The binder covers a largely helical surface of a CUE domain-containing protein from an unclassified Haloarcula, where hydrophobic side chains lie among acidic ones. It is an antibody Fv, and its heavy and light chains are each numbered sequentially. All structures here are computed, and every effect on binding is a judgement from a modelled interface, not a measurement.

Target sequence: MGGCDQYSDDEEARSGWTSDEQEIAKLVEEFISADEIPPEIAAEVEKLHDSGHPHQALELLLRSLD

Starting heavy and light chains: VH: QVQLQESGPGLVKPSETLSLTCTVSGGSIIRGYILWGWIRQPPGKGLEWIGSIDYDGITYYNPSLKSRVTISVDTSKNQFSLKMNSMTAADTAVYYCARITLLGVNSDSNYKLFIIPYWGQGTLVTVSS VL: QSALTQPPSVSGAPGQRVAISCTGSSANTGGSNFVHWYQQLPRTAPKLLIYGNSIRHSGVPDRFSGSQSGTSASLVITGLQPEDEADYFCQSAGSSSGSLVFGTGTKVTVL

Predicted starting complex, target first:
């Protein structure tokens, strides 16, 4: 039983993710919370993150740092 | 598009100091989540990280080289630099400057993401009398 | 900080599968660190290929894949092409704050 007390509705939908996907989602959340995203892509990064695509969200986020 | 270009002498005499500069264009050196780094590669051999600096001037060095390396940043020129003292033939290498993206330094995650998406073209430095 | 260990070379015929291991201490490649991969074509700078263990960088073909398990990471190339002949390096964060460590490098030869 590798329980996580932090399951929310979004995290419950993500319970089948690999550990890599879970850690990538945390990193995306960290960058979002720091408010370092250009406004023109912020909505898309959050949409990808919230809909269970953390790799795509991270990829878009990293391109925005160019 | 961000671009990095190394400049400096290609030939250094033994015991002398290497001095290289990296000019950043197409973007500002003043950037959060970025370290500006130096990496070298002896001909036919592997990559070795030398050190990195952020735009505030905080430095990080490879412990094996730290005693003879100084990295600095000049934000007004959009440049950062490497000095390496006491050069020997073993220091002959291609020297790259790089822009390192880092995330997760202050995260609750134990993982850190230190990736190098941008490299200069590299400059060969030969140490020879 | 120790370099990450890679085989010095691997080879395969066009269309075949090759795999490159990247092994370090648990602090470098186990549970705590992502592993990243770079391709270095002859006489060029390294190019980011895979990051975060398994994410392909923009423009990298599907035939490249990465994974991590235990203290080891792996880069797999399927459908090997002549243009894949290059040196490949893994990389992770080092044990000291702000430090980076590279693998020893693997030459891929296409036969």
């Amino acid at each position: 039983m590798g329980g996580c007390d932090q399951y929310s509705d979004d995290e419950e939908a993500r319970s089948g993710w690999t550990s890599d996907e879970q850690e990538i989602a945390k990193l995306v959340e960290e960058f979002i919370s720091a408010d370092e995203i250009p406004p023109e892509i912020a909505a898309e990064v959050e949409k990808l993150h919230d809909s269970g695509h953390p790799h795509q969200a991270l990829e878009l986020l990293l391109r925005s740092l160019d | 598009q961000v671009q990095l270009q190394e400049s400096g002498p290609g030939l250094v005499k033994p015991s002398e100091t290497l001095s290289l500069t990296c000019t950043v264009s197409g973007g500002s050196i003043i950037r959060g989540y970025i370290l500006w780094g130096w990496i070298r590669q002896p001909p036919g051999k592997g990559l070795e990280w030398i050190g990195s600096i952020d735009y505030d001037g905080i430095t990080y060095y490879n412990p094996s080289l730290k005693s003879r390396v100084t990295i600095s940043v000049d934000t007004s020129k959009n440049q950062f630099s490497l000095k390496m003292n006491s050069m020997t033939a073993a220091d002959t290498a291609v020297y790259y400057c790089a822009r390192i993206t880092l995330l997760g330094v202050n995260s609750d995650s134990n993982y850190k993401l230190f990736i190098i998406p941008y490299w200069g073209q590299g400059t060969l430095v030969t140490v020879s009398s | 900080q120790s370099a990450l260990t890679q085989p010095p070379s691997v080879s395969g015929a066009p269309g075949q599968r090759v795999a490159i291991s990247c092994t370090g201490s648990s602090a470098n490649t186990g549970g705590s660190n992502f592993v990243h991969w770079y391709q270095q074509l002859p006489r060029t700078a390294p190019k980011l290929l895979i990051y975060g263990n398994s994410i392909r960088h923009s423009g990298v073909p599907d035939r490249f894949s990465g994974s991590q398990s235990g203290t080891s990471a792996s880069l797999v190339i399927t459908g090997l092409q002549p243009e894949d002949e290059a040196d490949y390096f893994c990389q992770s964060a080092g044990s000291s704050s702000g430090s980076l460590v590279f693998g020893t490098g693997t030459k891929v030869t296409v036969l």

Each round makes its replacements in the template, the best design so far. Replacements come in pairs, so an outcome belongs to the pair, and the reasons offered are inferences.

## Round 1: heavy 31 and 107

Computationally, the binder carrying heavy R31G and S107P binds less well than the template. In CDR-H1, R31 donates a hydrogen bond to the backbone of target L65, while S107 in CDR-H3 only brushes target E30. The variant cannot be placed reliably. Glycine removes the arginine side chain and proline constrains the loop, and either could be responsible.

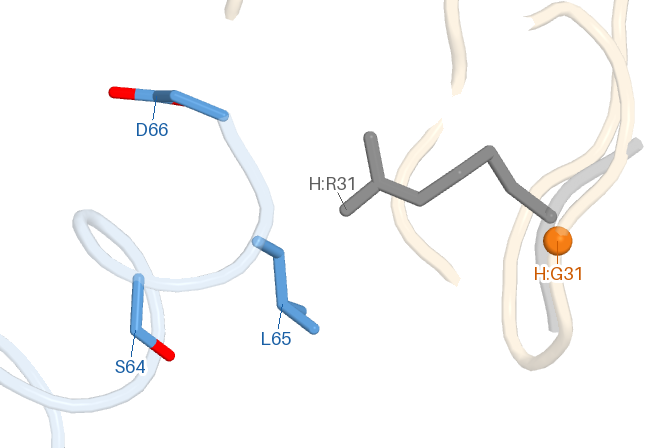
Heavy R31G near target S64, L65 and D66, with the variant laid onto the earlier pose; in the close-ups, old side chains are gray, new ones orange and target residues blue. Only one of the repeated predictions is pictured each time, with dashes for its possible hydrogen bonds; only those that persist from model to model count as bonds in the text.

## Round 2: heavy 101 and 118

With heavy T101S and Y118H introduced, the predicted affinity falls. Both lie in CDR-H3, where T101 grazes target L62 and L65, and Y118 rests against target D66 and hydrogen-bonds to it. No dependable pose emerges. Serine lacks threonine's methyl group, and the shorter histidine may not reach the aspartate.

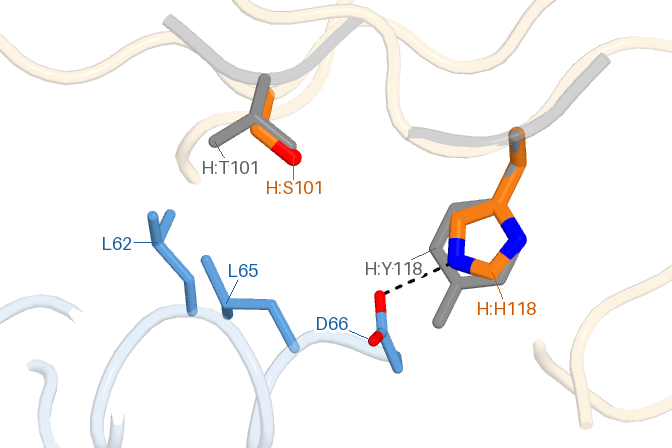
Heavy Y118H and T101S with target L62, L65 and D66.

## Round 3: heavy 33 and 109

In the heavy Y33K and S109I variant, the modelled hold on the target is about the same. Position 33 in CDR-H1 trades contact with target F31 for a salt bridge to target E36, while position 109 has no lasting contact before or after. Heavy V105 now meets F31, and heavy K112 pairs with target E30. These gains may offset the lost ring, but the template stays.

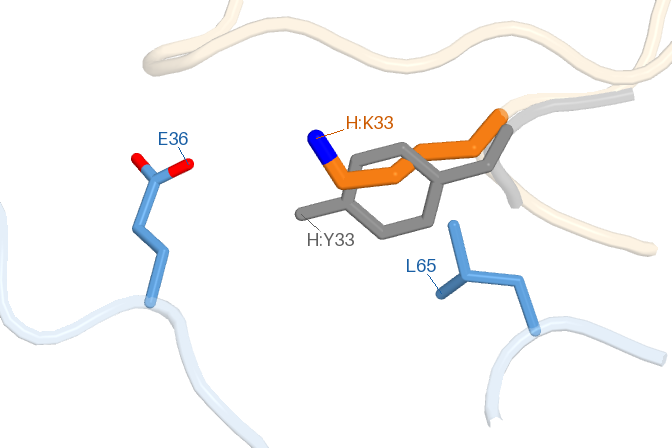
Heavy Y33K with target E36 and L65, the old binder laid onto the new pose.

## Round 4: heavy 99 and 113

Against the target, the heavy R99Y and L113Y variant is predicted to perform worse than the template. In CDR-H3, R99 forms a salt bridge with target D66 and a hydrogen bond to the L65 backbone, while L113 nestles against target L27, L58 and L62. The variant's position is uncertain. Tyrosine cannot supply the arginine's charge, and it may be too bulky among the leucines.

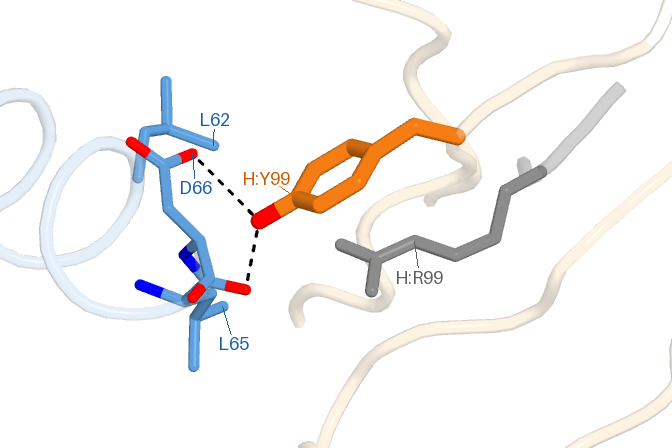
Heavy R99Y with target L62, L65 and D66.

## Round 5: heavy 55 and 117

The binder carrying heavy Y55R and P117Q is computed to bind far more favorably, and it becomes the template. The contacts do not explain this. Position 55 in CDR-H2 has no stable partner as either residue, and Q117 adds only a glancing touch on target L62. Heavy L113 even loses L62, and light I55 loses target I24. Added positive charge may suit the acidic target, or removing proline may relax CDR-H3.

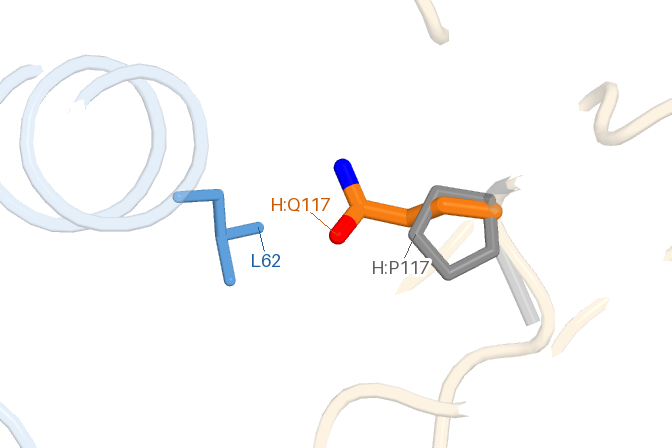
Heavy P117Q beside target L62.

## Round 6: heavy 107 and light 54

Once heavy S107Y and light S54N are introduced, the expected affinity drops. The tyrosine gives up serine's faint contact with target E30, and N54 in CDR-L2 merely skims target D20 as well as H55. The likelier cost lies along CDR-H3: heavy S109 loses a hydrogen bond to target E23, heavy Y111 leaves that same glutamate, and heavy L113 parts from target L27.

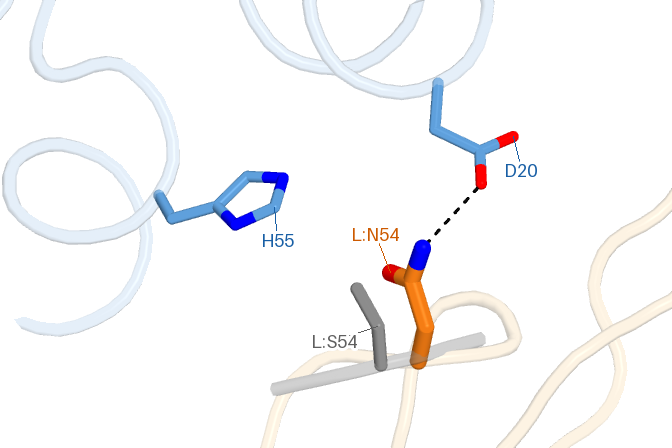
Light S54N with target D20 and H55.

## Round 7: heavy 33 and 113

With heavy Y33L and L113M, the binder's predicted hold is weaker. L33 keeps the tyrosine's contacts with target F31 and E36 and adds A34, and M113 still meets target L27 and L58. Yet heavy S109 and Y111 again let go of target E23, which suggests that replacements can preserve their own contacts while unsettling others.

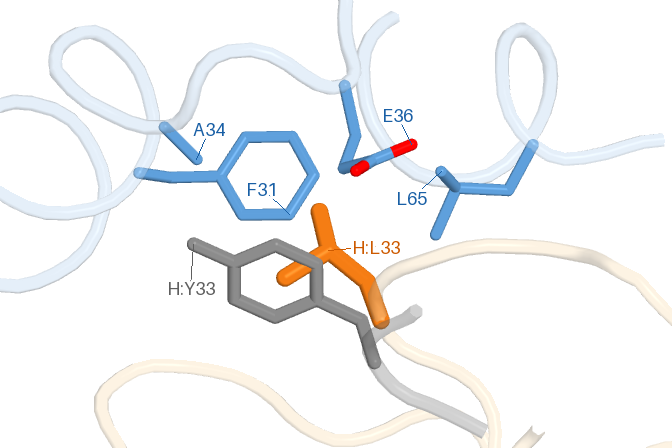
Heavy Y33L with target F31, A34, E36 and L65.

## Round 8: heavy 31 and light 53

The heavy R31Y and light N53H variant performs far worse than the template in the prediction. R31 lies against target L65 and bonds to its backbone, and N53 in CDR-L2 hydrogen-bonds to target D20. No trustworthy complex is obtained. The new rings differ in reach and geometry from the donors they replace, so both bonds may be at risk.

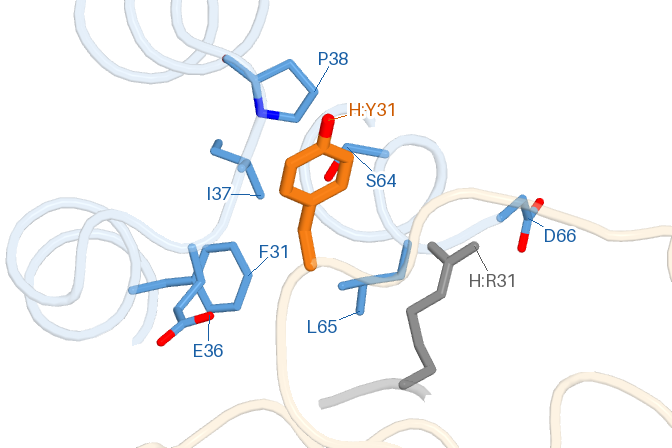
Heavy R31Y, with the variant laid onto the earlier pose, near target F31, E36, I37, P38 and S64 to D66.

## Round 9: heavy 113 and 118

Computationally, the binder carrying heavy L113D and Y118E compares very unfavorably with the template, and its placement is unresolved. The first replacement puts a carboxylate where leucine meets target L27 and L58. The second puts another where tyrosine bonds to target D66. Burial of a charge and repulsion between acids are both plausible penalties.

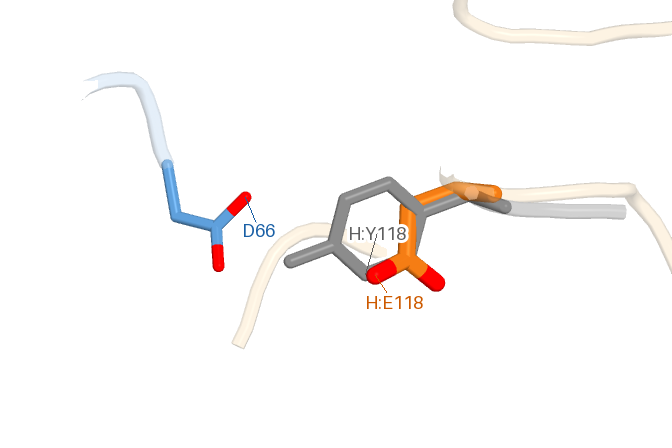
Heavy Y118E beside target D66.

## Round 10: heavy 107 and light 51

With heavy S107T and light Y51G introduced, the predicted affinity falls sharply. Heavy S107 has only its marginal contact with target E30, whereas light Y51, a framework residue, covers target L58 and L62. The variant finds no convincing pose. Stripping the ring from that hydrophobic patch seems the likelier cause, although the threonine is not tested alone.

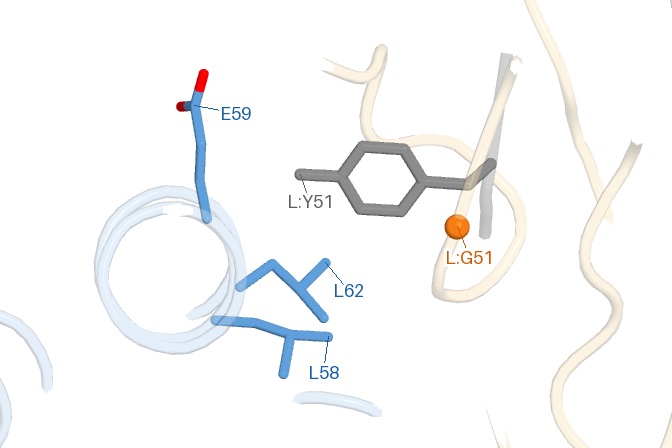
Light Y51G with target L58, E59 and L62.

## Round 11: light 34 and 51

In the light F34H and Y51F variant, the computed hold is much weaker, and the docking is uncertain. In the template, F34 of CDR-L1 lies across target E23, I24 and L27, a mostly nonpolar seat that may suit histidine poorly. F51 retains the ring that meets target L58 and L62, but the missing hydroxyl could also matter.

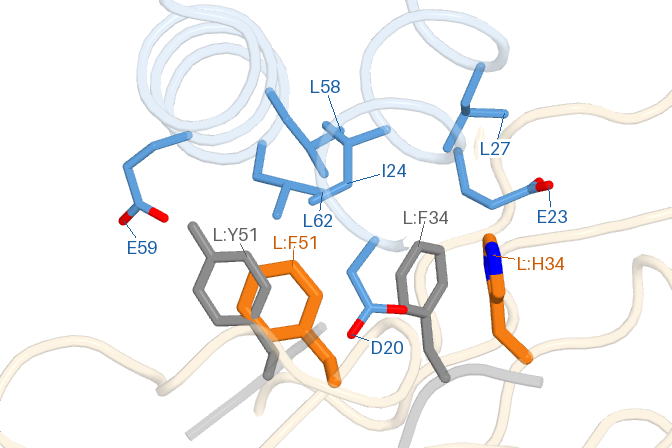
Light F34H and Y51F with target D20, E23, I24, L27, L58, E59 and L62.

## Round 12: heavy 33 and 107

The heavy Y33G and S107P variant is expected to fare worse against the target. Glycine abandons target F31 and E36, proline loses the slight touch on E30, and the binder shifts. Heavy L103 gains target L58 and L62, and heavy S109 moves its hydrogen bond from E23 to E30, but light F34 loses target L27. The new contacts apparently do not repay the losses.

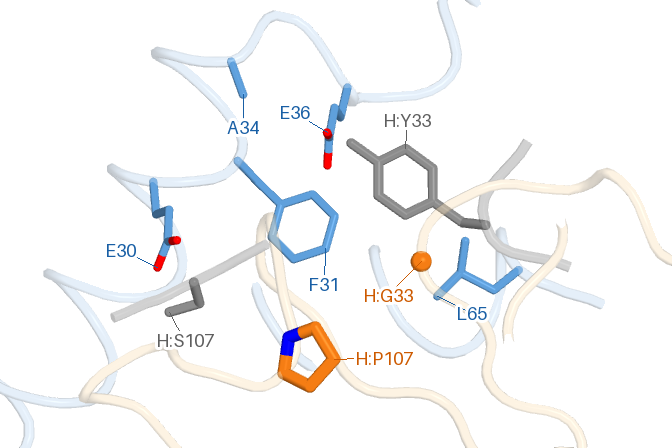
Heavy Y33G and S107P with target E30, F31, A34, E36 and L65.

## Round 13: heavy 33 and 114

The binder carrying heavy Y33F and F114L is modelled as binding more favorably, and both replacements pass into the template. F33 keeps target F31 and E36 and adds A34, while heavy T101 settles against target L65. A ring without a hydroxyl may sit more snugly here. However, leucine reached the same target residues without a gain, and L114, though it has no consistent contact, could contribute by reshaping CDR-H3.

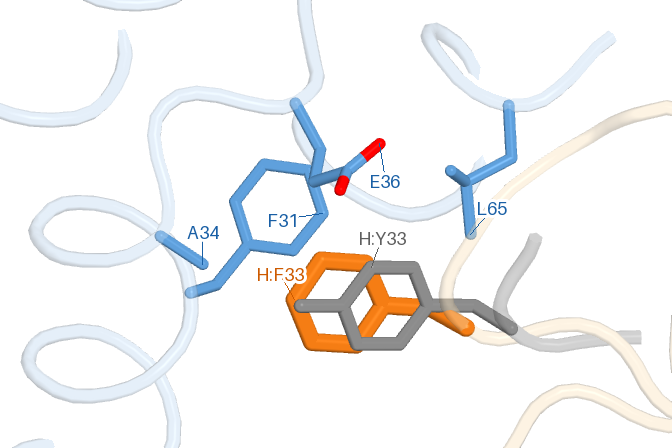
Heavy Y33F with target F31, A34, E36 and L65.

## Round 14: heavy 107 and 115

With heavy S107F and I115L in place, the predicted affinity holds roughly steady. Phenylalanine makes fuller contact with target E30 than serine does, and leucine meets target L62 just as isoleucine does. A ring against an acidic side chain may offer little, and the template is retained.

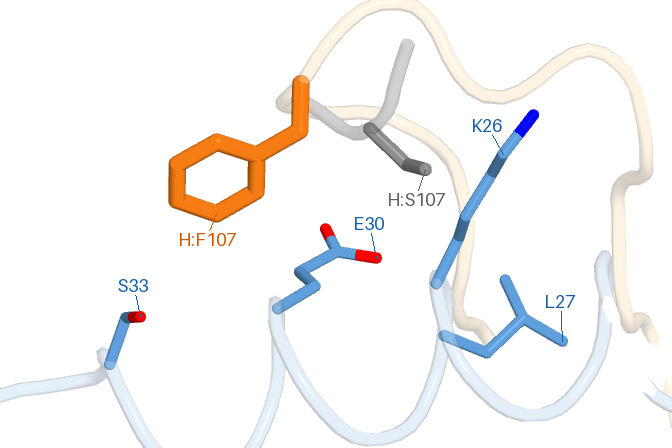
Heavy S107F with target K26, L27, E30 and S33.

## Round 15: heavy 34 and light 52

In the heavy I34L and light G52E variant, the predicted hold is far weaker. Both residues gain contact: L34 in CDR-H1 with target L65, and E52 in CDR-L2 with target I24. However, light Y51 loses target L58, and heavy R31 loses a hydrogen bond to the D66 backbone. Glycine sits close to target D20 and I24, so glutamate probably brings crowding and unwelcome charge.

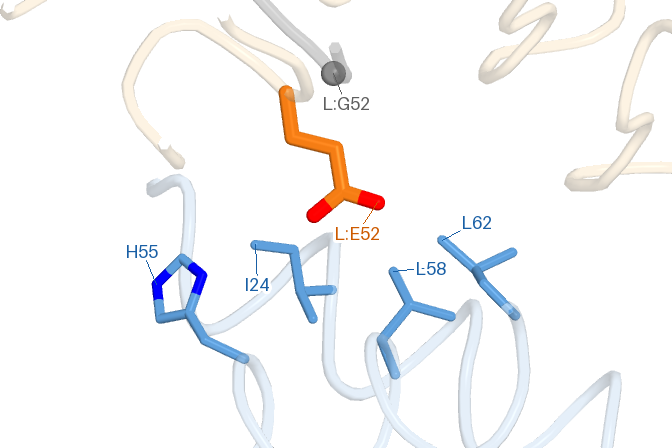
Light G52E with target I24, H55, L58 and L62.

## Round 16: heavy 108 and 110

Against the target, the heavy D108R and N110P variant is predicted to outperform the template, and it is adopted. Neither original CDR-H3 residue has a persistent contact. R108 lies along target K26 and forms a salt bridge with E29, while P110 grazes E23. The backbone of heavy G32 now bonds to target E36, as heavy F33 trades E36 for E30 and I37. The charge reversal plausibly suits this acidic helix, and proline may steady the loop.

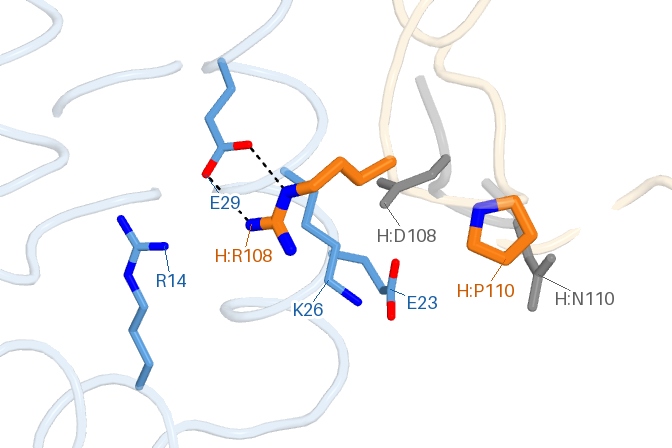
Heavy D108R and N110P with target R14, E23, K26 and E29.

## What the target asks of a binder

The best design carries heavy Y33F, Y55R, D108R, N110P, F114L and P117Q with an unchanged light chain. Its interface is modelled with confidence, and it is predicted to bind far better than the starting design.

Final heavy and light chains: VH: QVQLQESGPGLVKPSETLSLTCTVSGGSIIRGFILWGWIRQPPGKGLEWIGSIDRDGITYYNPSLKSRVTISVDTSKNQFSLKMNSMTAADTAVYYCARITLLGVNSRSPYKLLIIQYWGQGTLVTVSS VL: QSALTQPPSVSGAPGQRVAISCTGSSANTGGSNFVHWYQQLPRTAPKLLIYGNSIRHSGVPDRFSGSQSGTSASLVITGLQPEDEADYFCQSAGSSSGSLVFGTGTKVTVL

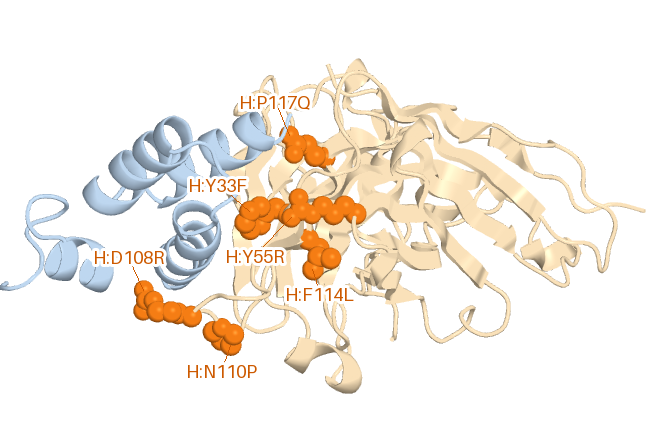
The whole final complex, with the target pale blue, the binder pale orange and the side chains that differ from the start as orange spheres.

The predictions favor hydrophobic cover over the target's nonpolar center. Heavy L103, L113 and I115 and the rings of light F34 and Y51 together cover target I24, L27, L58, L61 and L62, while heavy F33 spans F31, A34, I37 and L65.

Around this center, they favor positive charges and hydrogen-bond donors. In the final model, heavy R55, R99 and R108 pair with target E36, D66 and E29, respectively. Heavy R31 and R99 bond to the target's L65 backbone, heavy Y118 to D66, heavy S109 to E23 and light N53 to D20. The backbone of heavy 104 to 106 engages target E30.

The predictions disfavor pairs that bring acids into the interface, reduce contacting side chains to glycine, or disturb the established donors and light-chain rings. Extra contact alone is a poor guide, since a replacement can touch more of the target while the binder loses its contacts elsewhere.